# Editing a nanobody against a Paracholeplasma peptidase S24/S26-family protein

The target is a Peptidase S24/S26A/S26B/S26C domain-containing protein from Paracholeplasma, possibly just one domain of it: MIINNETLMPLIIESLNEGKLTSFKVKGQSMWPFYKDGKTSVYLKKSTYKKNDVVLFKYKGSYYLHRIKKINQHLVVCRGDGSLYKEFPNKSDIYGKVVFYEHNNKKKEEASITHQFIVCFYGLIPFKKLLFRVFK

The starting binder was this nanobody (VHH): QVQLQESGGGLVQAGGSLRLSCAASGSTSSIAFTGWYRQAPGKEREQVAGISRRGRTIYADSVKGRFTISRDNDTVYLQMNSLKPEDTAVYYCAAIVYGDGVRFDGPDYWGQGTQVTVSS

Folding the sequences together gives this model.
Amino acid sequence: MIINNETLMPLIIESLNEGKLTSFKVKGQSMWPFYKDGKTSVYLKKSTYKKNDVVLFKYKGSYYLHRIKKINQHLVVCRGDGSLYKEFPNKSDIYGKVVFYEHNNKKKEEASITHQFIVCFYGLIPFKKLLFRVFK
Amino acid sequence: QVQLQESGGGLVQAGGSLRLSCAASGSTSSIAFTGWYRQAPGKEREQVAGISRRGRTIYADSVKGRFTISRDNDTVYLQMNSLKPEDTAVYYCAAIVYGDGVRFDGPDYWGQGTQVTVSS
């Protein structure tokens, strides 16, 4: 079944603004290796945000599901785990964070201690351009 | 449980119009979103239009400006104008219900489908 996530974004955002847990299937490779194109379902909730949260946001007219790399009173910096490029969304354009994700019928909590160690270790790997060319 | 019954399909000449109806029954207060989907022979099923409980509508780019979705109580309508041969498909009504959350991965309930055929 073909589902266009861009078409669905107004409904997803409406559901998040109502405080509901909301899910959709990931498209694209920008959250490699953790989220798999067409296979991973992400479950989001509107919340407060901190470093390493994966957030849904609007930036320069497009919607992104990327990880917060830095956040303070003045600045939000996001980047996809499988991307070299950063985004700088306004805080008001962040709609929710991933609480858990699922593929192959296995659920993984984004905030779990084990997962956060893996995310942190992945972030320390140098030469991301080469990593993506060889393994992505 | 929710049951969905489509009606209004048929044969129409290109440029013509049809109105599809989707009557919902059962636990209809649990419906968060109702959508129309279509499947042409040899193709994957695709989303055409949808309407939320709060009345927000969405459309596929291929039907914007030609199709209009609306709701009256437990019946959802799809007005299809300026029909083209490429609109030929089986049209399905589908619903997403409230549960622990709202899943846009795919609908929870499906109708049996209604054939729309647009002749050139």

The site spans the target's N-terminal tail (Met1 to Asn4), a helix running through Thr7, Leu8, Leu11, Glu14 and Glu18, a loop carrying Lys20 and Leu21, and strands bearing Thr22 to Lys25, Ser41 and Tyr43. At the start, the binder's framework met the tail, CDR1 and CDR2 faced the helix, and CDR3 lay along the strand edge.

Every structure and outcome here was computed, and none was measured. Residues are numbered sequentially along each chain, without an antibody numbering scheme. Each step was compared with the baseline, the best design up to that point.

## Step 1: Gly101→Val

With Gly101→Val in CDR3, predicted binding was stronger. Glycine had only grazed the target's Leu21, whereas valine rested against Leu21, Thr22 and Tyr43. It probably covered a greasy patch left open by glycine, and its branching may also have favored an extended backbone. The edit entered the baseline.

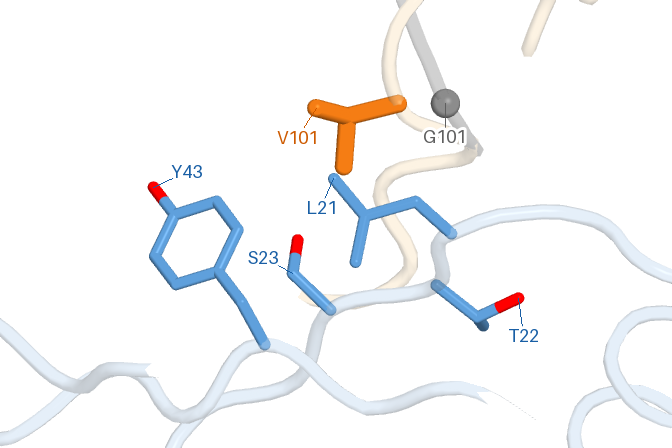
Gly101→Val near Leu21, Thr22, Ser23 and Tyr43, with the old residue in gray, the new in orange and the target's residues in blue. These views use one predicted model apiece and draw its polar contacts as dashes; only those that persist from model to model count as bonds in the text.

## Step 2: Tyr98→Leu

Tyr98→Leu in CDR3 ranked worse and was dropped. Tyrosine had leaned on the target's Lys20, but leucine found no lasting partner, perhaps lacking the reach. Farther away, the binder's Gln47 and Ser52 lost hydrogen bonds to the target's Ile2 and Glu14, respectively.

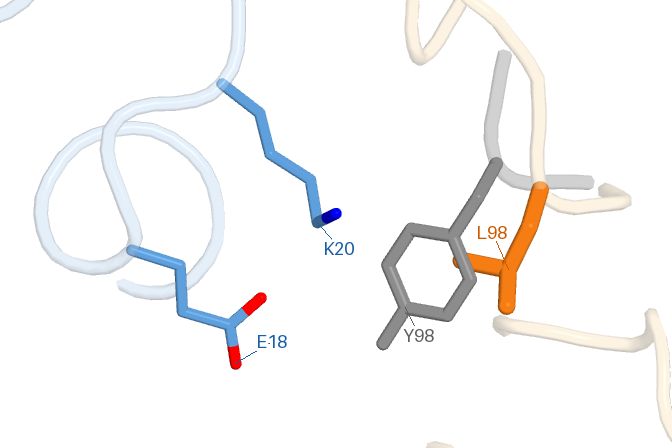
Tyr98→Leu with the target's Glu18 and Lys20.

## Step 3: Phe33→His and Tyr98→Phe

Pairing Phe33→His in CDR1 with Tyr98→Phe ranked far worse, and neither was kept. The original rings had touched the target's Leu11 and Lys20, respectively, while the variant could not be placed reliably. Polar histidine may be a poor neighbor for leucine, but this step could not separate the edits.

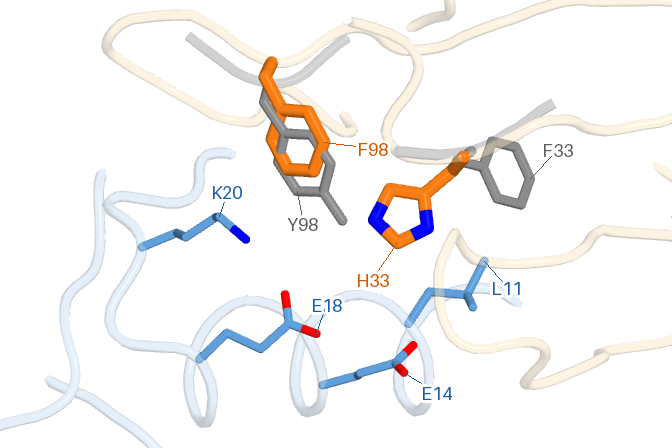
Phe33→His and Tyr98→Phe with the target's Leu11, Glu14, Glu18 and Lys20.

## Step 4: Arg103→Leu

Arg103→Leu in CDR3 made the modelled interaction much weaker and was rejected. In the baseline, arginine hydrogen-bonded to the target's Tyr43, which a leucine side chain cannot do. That bond may have mattered, although the variant's position was too uncertain to confirm it.

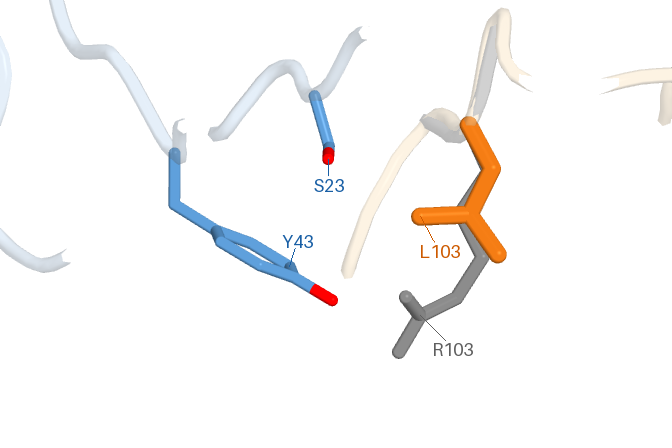
Arg103→Leu with the target's Ser23 and Tyr43.

## Step 5: Tyr98→Phe

On its own, Tyr98→Phe ranked worse, so tyrosine stayed. The ring still touched the target's Lys20, though the binder's Gln47 lost its backbone hydrogen bond to Ile2. The local contacts do not explain why the hydroxyl mattered. This milder setback suggests that Phe33→His contributed to the larger one in step 3.

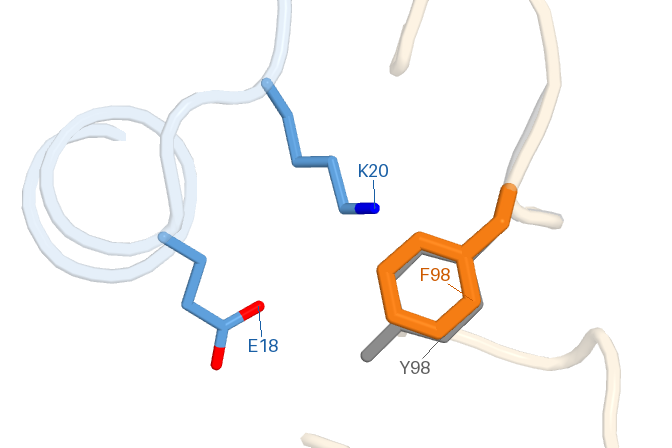
Tyr98→Phe with the target's Glu18 and Lys20.

## Step 6: Ile58→Leu

Predicted binding was weaker with Ile58→Leu in CDR2, which was set aside. Isoleucine had met the target's Thr7 and Leu11, while leucine met Thr7 and Leu8. The hydrogen bonds from the binder's Gln47 to Ile2 and Ser52 to Glu14 also disappeared. Since these side chains are isomers, shape was the likely issue.

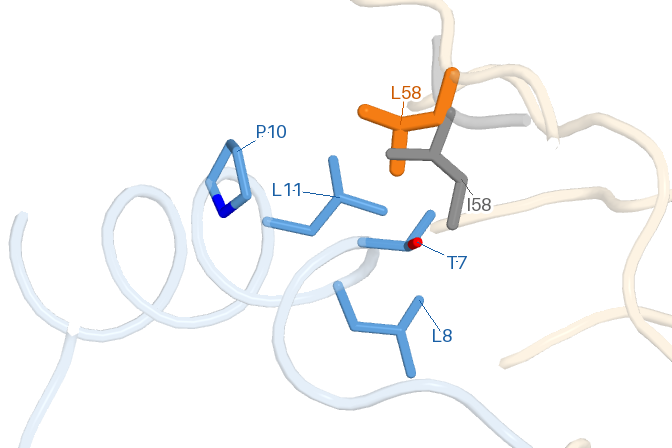
Ile58→Leu with the target's Thr7, Leu8, Pro10 and Leu11.

## Step 7: Phe104→His

Phe104→His in CDR3 ranked much worse and went no further. Phenylalanine had nestled among the target's Leu8, Leu11, Ile12, Ser15 and Thr22, with its backbone hydrogen-bonded to Ser23. The histidine variant yielded no trustworthy arrangement. Burying polar ring nitrogens in this largely hydrophobic pocket would probably be costly.

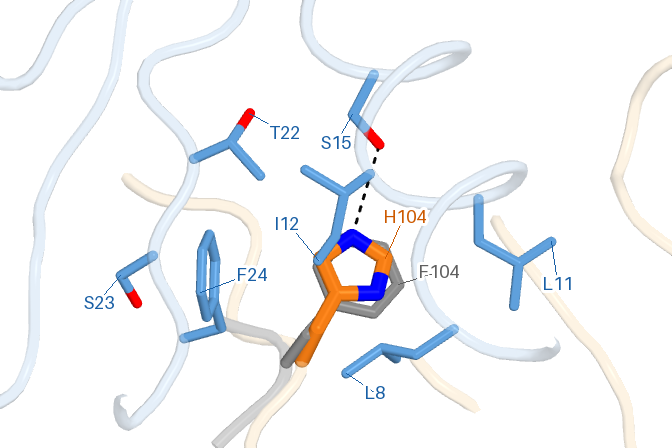
Phe104→His with the target's Leu8, Leu11, Ile12, Ser15 and Thr22 to Phe24.

## Step 8: Ile58→Phe

The modelled interaction got much weaker with Ile58→Phe, and isoleucine remained. The ring kept the target's Thr7 and Leu11 as neighbors, but the framework's Glu44 and Arg45 lost their hydrogen bonds to the target's tail. The extra bulk may have disturbed how the nanobody sat on the helix.

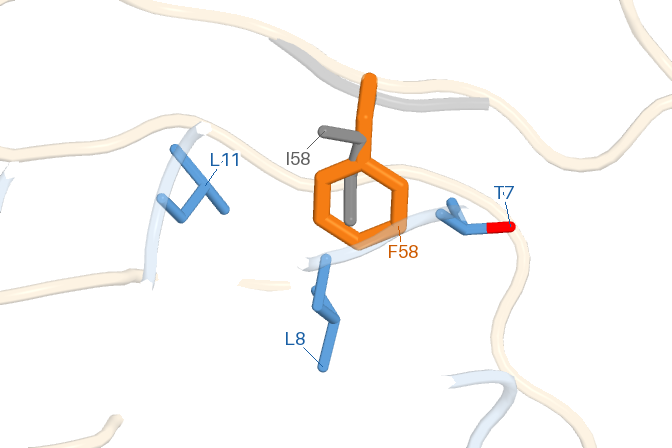
Ile58→Phe with the target's Thr7, Leu8 and Leu11.

## Step 9: Arg56→Lys and Ile58→Val

Together, Arg56→Lys and Ile58→Val in CDR2 ranked better, and both joined the baseline. Lysine kept arginine's contacts with the target's Pro10 and Leu11 and also touched Glu14. Valine added Pro10 to Thr7 and Leu11.

The binder's Phe33 and Gln47 now reached Leu8, while Tyr37 and Glu44 let go of the tail. Smaller side chains may have let the helix settle closer, but neither edit can be credited alone.

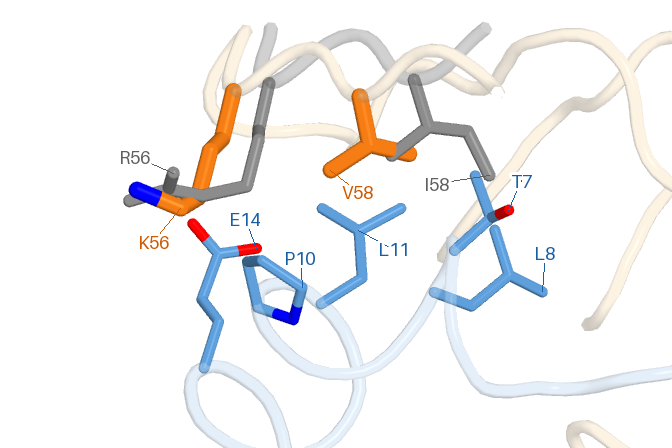
Arg56→Lys and Ile58→Val with the target's Thr7, Leu8, Pro10, Leu11 and Glu14.

## Step 10: Tyr59→Thr and Asp105→His

Combining Tyr59→Thr in CDR2 with Asp105→His in CDR3 left predicted binding far weaker, and both were discarded. Position 59 only brushed the target's Thr7 either way. Aspartate had touched Phe24 and Lys25 and hydrogen-bonded to Ser41, whereas histidine touched Phe24 and bonded to Ser23.

The binder's Arg103 also lost its bond to Tyr43. Histidine may have disturbed CDR3, though the threonine could have contributed too.

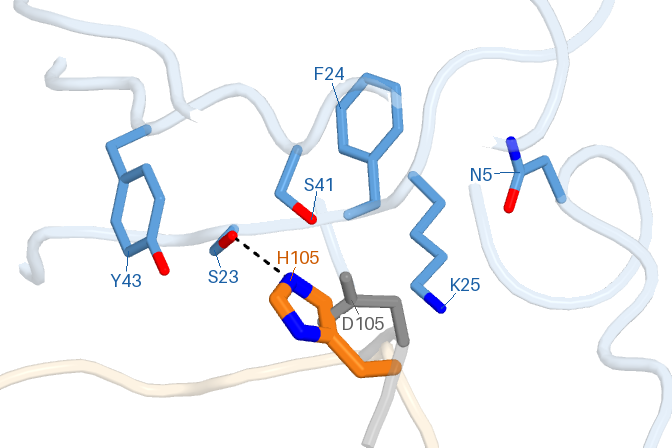
Asp105→His with the target's Asn5, Ser23, Phe24, Lys25, Ser41 and Tyr43.

## Step 11: Val101→His

Val101→His ranked far worse, leaving valine in place. Histidine still reached the target's Leu21 and Tyr43 but missed Thr22, and the binder's Arg103 again lost its bond to Tyr43. Taken with step 1, this suggests a spot suited to a compact nonpolar side chain.

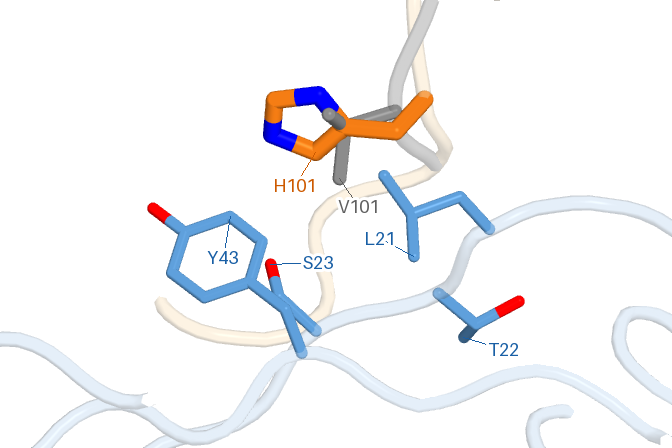
Val101→His with the target's Leu21, Thr22, Ser23 and Tyr43.

## Step 12: Val58→Leu

Val58→Leu greatly weakened the modelled interaction and was not retained. Leucine kept the target's Thr7 and Leu11 but gave up Pro10. It had now lost to both isoleucine and valine, so this position seemed to prefer branching close to the backbone.

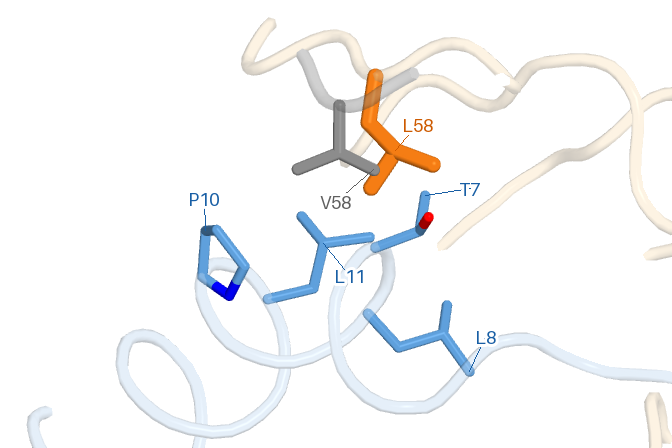
Val58→Leu with the target's Thr7, Leu8, Pro10 and Leu11.

## Step 13: Val102→Ser

With Val102→Ser in CDR3, predicted binding was much weaker, so valine stayed. The backbone hydrogen bonds to the target's Leu21 and Ser23 survived. Serine left Lys20, touched Thr22 and hydrogen-bonded to Ser15. That new bond apparently could not replace valine's nonpolar contact or its preference for a strand conformation.

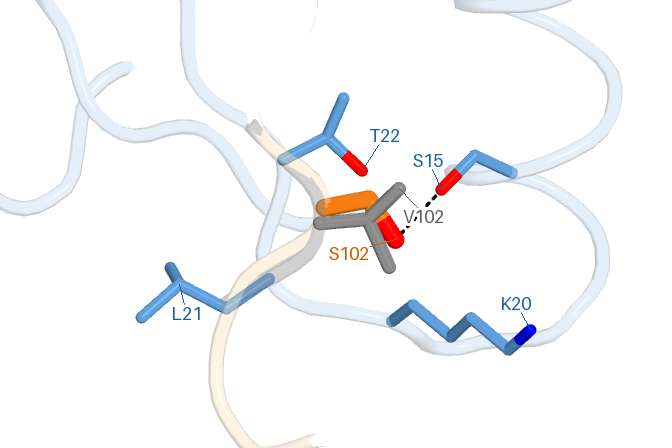
Val102→Ser with the target's Ser15, Lys20, Leu21 and Thr22.

## Step 14: Ser52→Glu and Val58→Ile

The CDR2 pair Ser52→Glu and Val58→Ile ranked worse and was dropped. The binder shifted on the target: glutamate touched Leu11 in place of serine's hydrogen bond to Glu14, and isoleucine retained only Thr7.

The binder's Arg53 and Arg54 formed salt bridges with Glu14, but Arg54 lost its bridge to Glu18. Repulsion between the new glutamate and Glu14 is plausible, though neither edit was tested alone on this baseline.

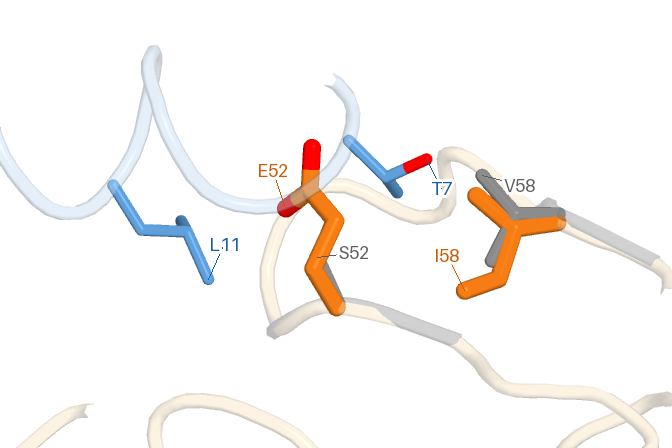
Ser52→Glu and Val58→Ile with the target's Thr7 and Leu11, the old binder laid onto the new pose.

## Step 15: Asp105→Thr

Asp105→Thr ranked about the same, and the baseline kept aspartate. Threonine preserved contact with the target's Phe24 and Lys25 but lost the hydrogen bond to Ser41, while the binder's Tyr37 and Glu44 returned to the tail. Neither that bond nor the negative charge appeared essential.

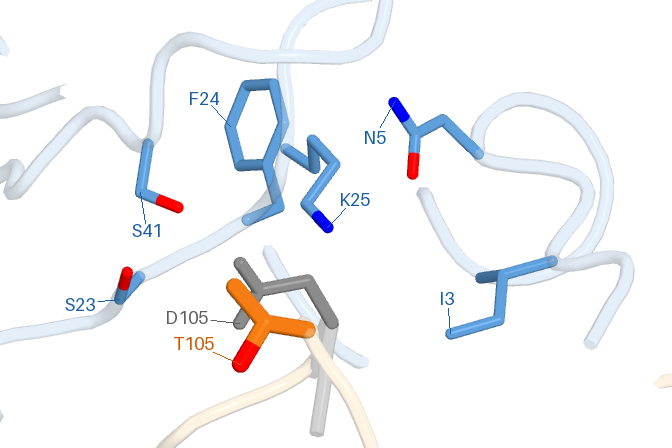
Asp105→Thr with the target's Ile3, Asn5, Ser23, Phe24, Lys25 and Ser41.

## Step 16: Ser52→Phe

Ser52→Phe ranked far worse and was rejected. Serine had hydrogen-bonded to the target's Glu14, and with phenylalanine no dependable binding arrangement emerged. As with glutamate in step 14, a larger residue unable to donate that bond may have fitted poorly.

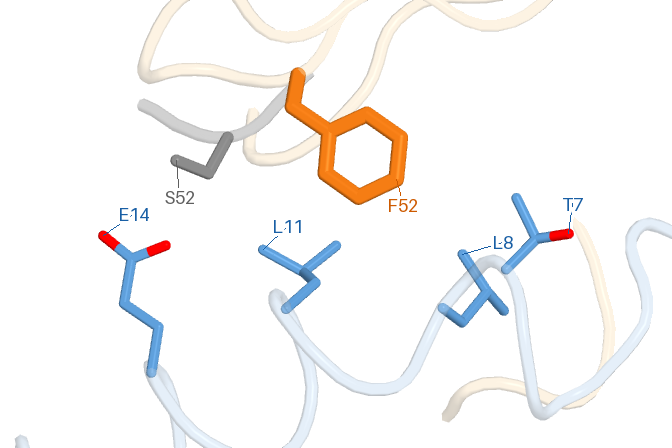
Ser52→Phe with the target's Thr7, Leu8, Leu11 and Glu14.

## Step 17: Gly50→Ile

Gly50→Ile in CDR2 made the modelled interaction much stronger, and it was adopted. Glycine had scarcely reached the target's Leu11, whereas isoleucine sat against it, probably filling a hydrophobic gap.

The binder's Tyr37 and Glu44 regained the tail. The gain came despite lost contacts between the binder's Phe33, Lys56 and Asp105 and the target's Leu8, Glu14 and Phe24, respectively.

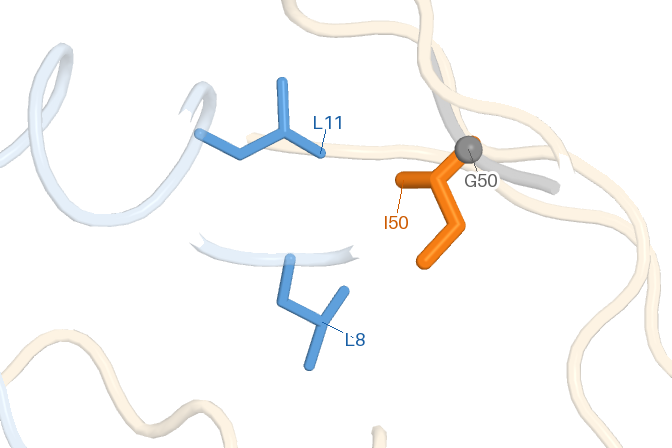
Gly50→Ile with the target's Leu8 and Leu11.

## The resulting design

The best design overall carried Gly50→Ile, Arg56→Lys, Ile58→Val and Gly101→Val. It ranked far better than the start, with a confidently predicted interface.

Its sequence was: QVQLQESGGGLVQAGGSLRLSCAASGSTSSIAFTGWYRQAPGKEREQVAIISRRGKTVYADSVKGRFTISRDNDTVYLQMNSLKPEDTAVYYCAAIVYGDVVRFDGPDYWGQGTQVTVSS

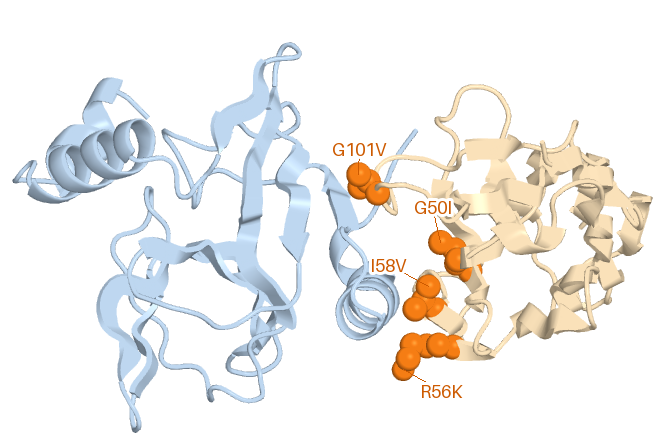
The final complex, with the target in pale blue, the binder in pale orange and the side chains that differ from the start as orange spheres.

## What this target wants from a binder

The predictions favor hydrophobic cover around the target's Leu11, supplied by the binder's Phe33, Ile50, Val58 and especially Phe104, which reaches between helix and strand. Position 58 does best with a compact, β-branched residue. Along the helix's acidic edge, the models favor a small hydrogen-bond donor at 52 for Glu14, alongside Arg54 pairing with Glu18 and Lys56 lying over Pro10 and Leu11.

In CDR3, they favor valines at 101 and 102, backbone pairing with the target's Leu21 and Ser23, Arg103 bonding to Tyr43, and Tyr98 against Lys20. Position 105 tolerates aspartate or threonine. The framework's Tyr37, Glu44, Arg45, Gln47 and Trp110 hold the target's tail, though none was varied.

The predictions argue against histidine at 101 or 104 and probably 33, leucine or phenylalanine at 58 or 98, bulk at 52, serine at 102 and leucine at 103. The clearest single-edit gains came from giving glycines that faced hydrophobic target surface a branched nonpolar side chain.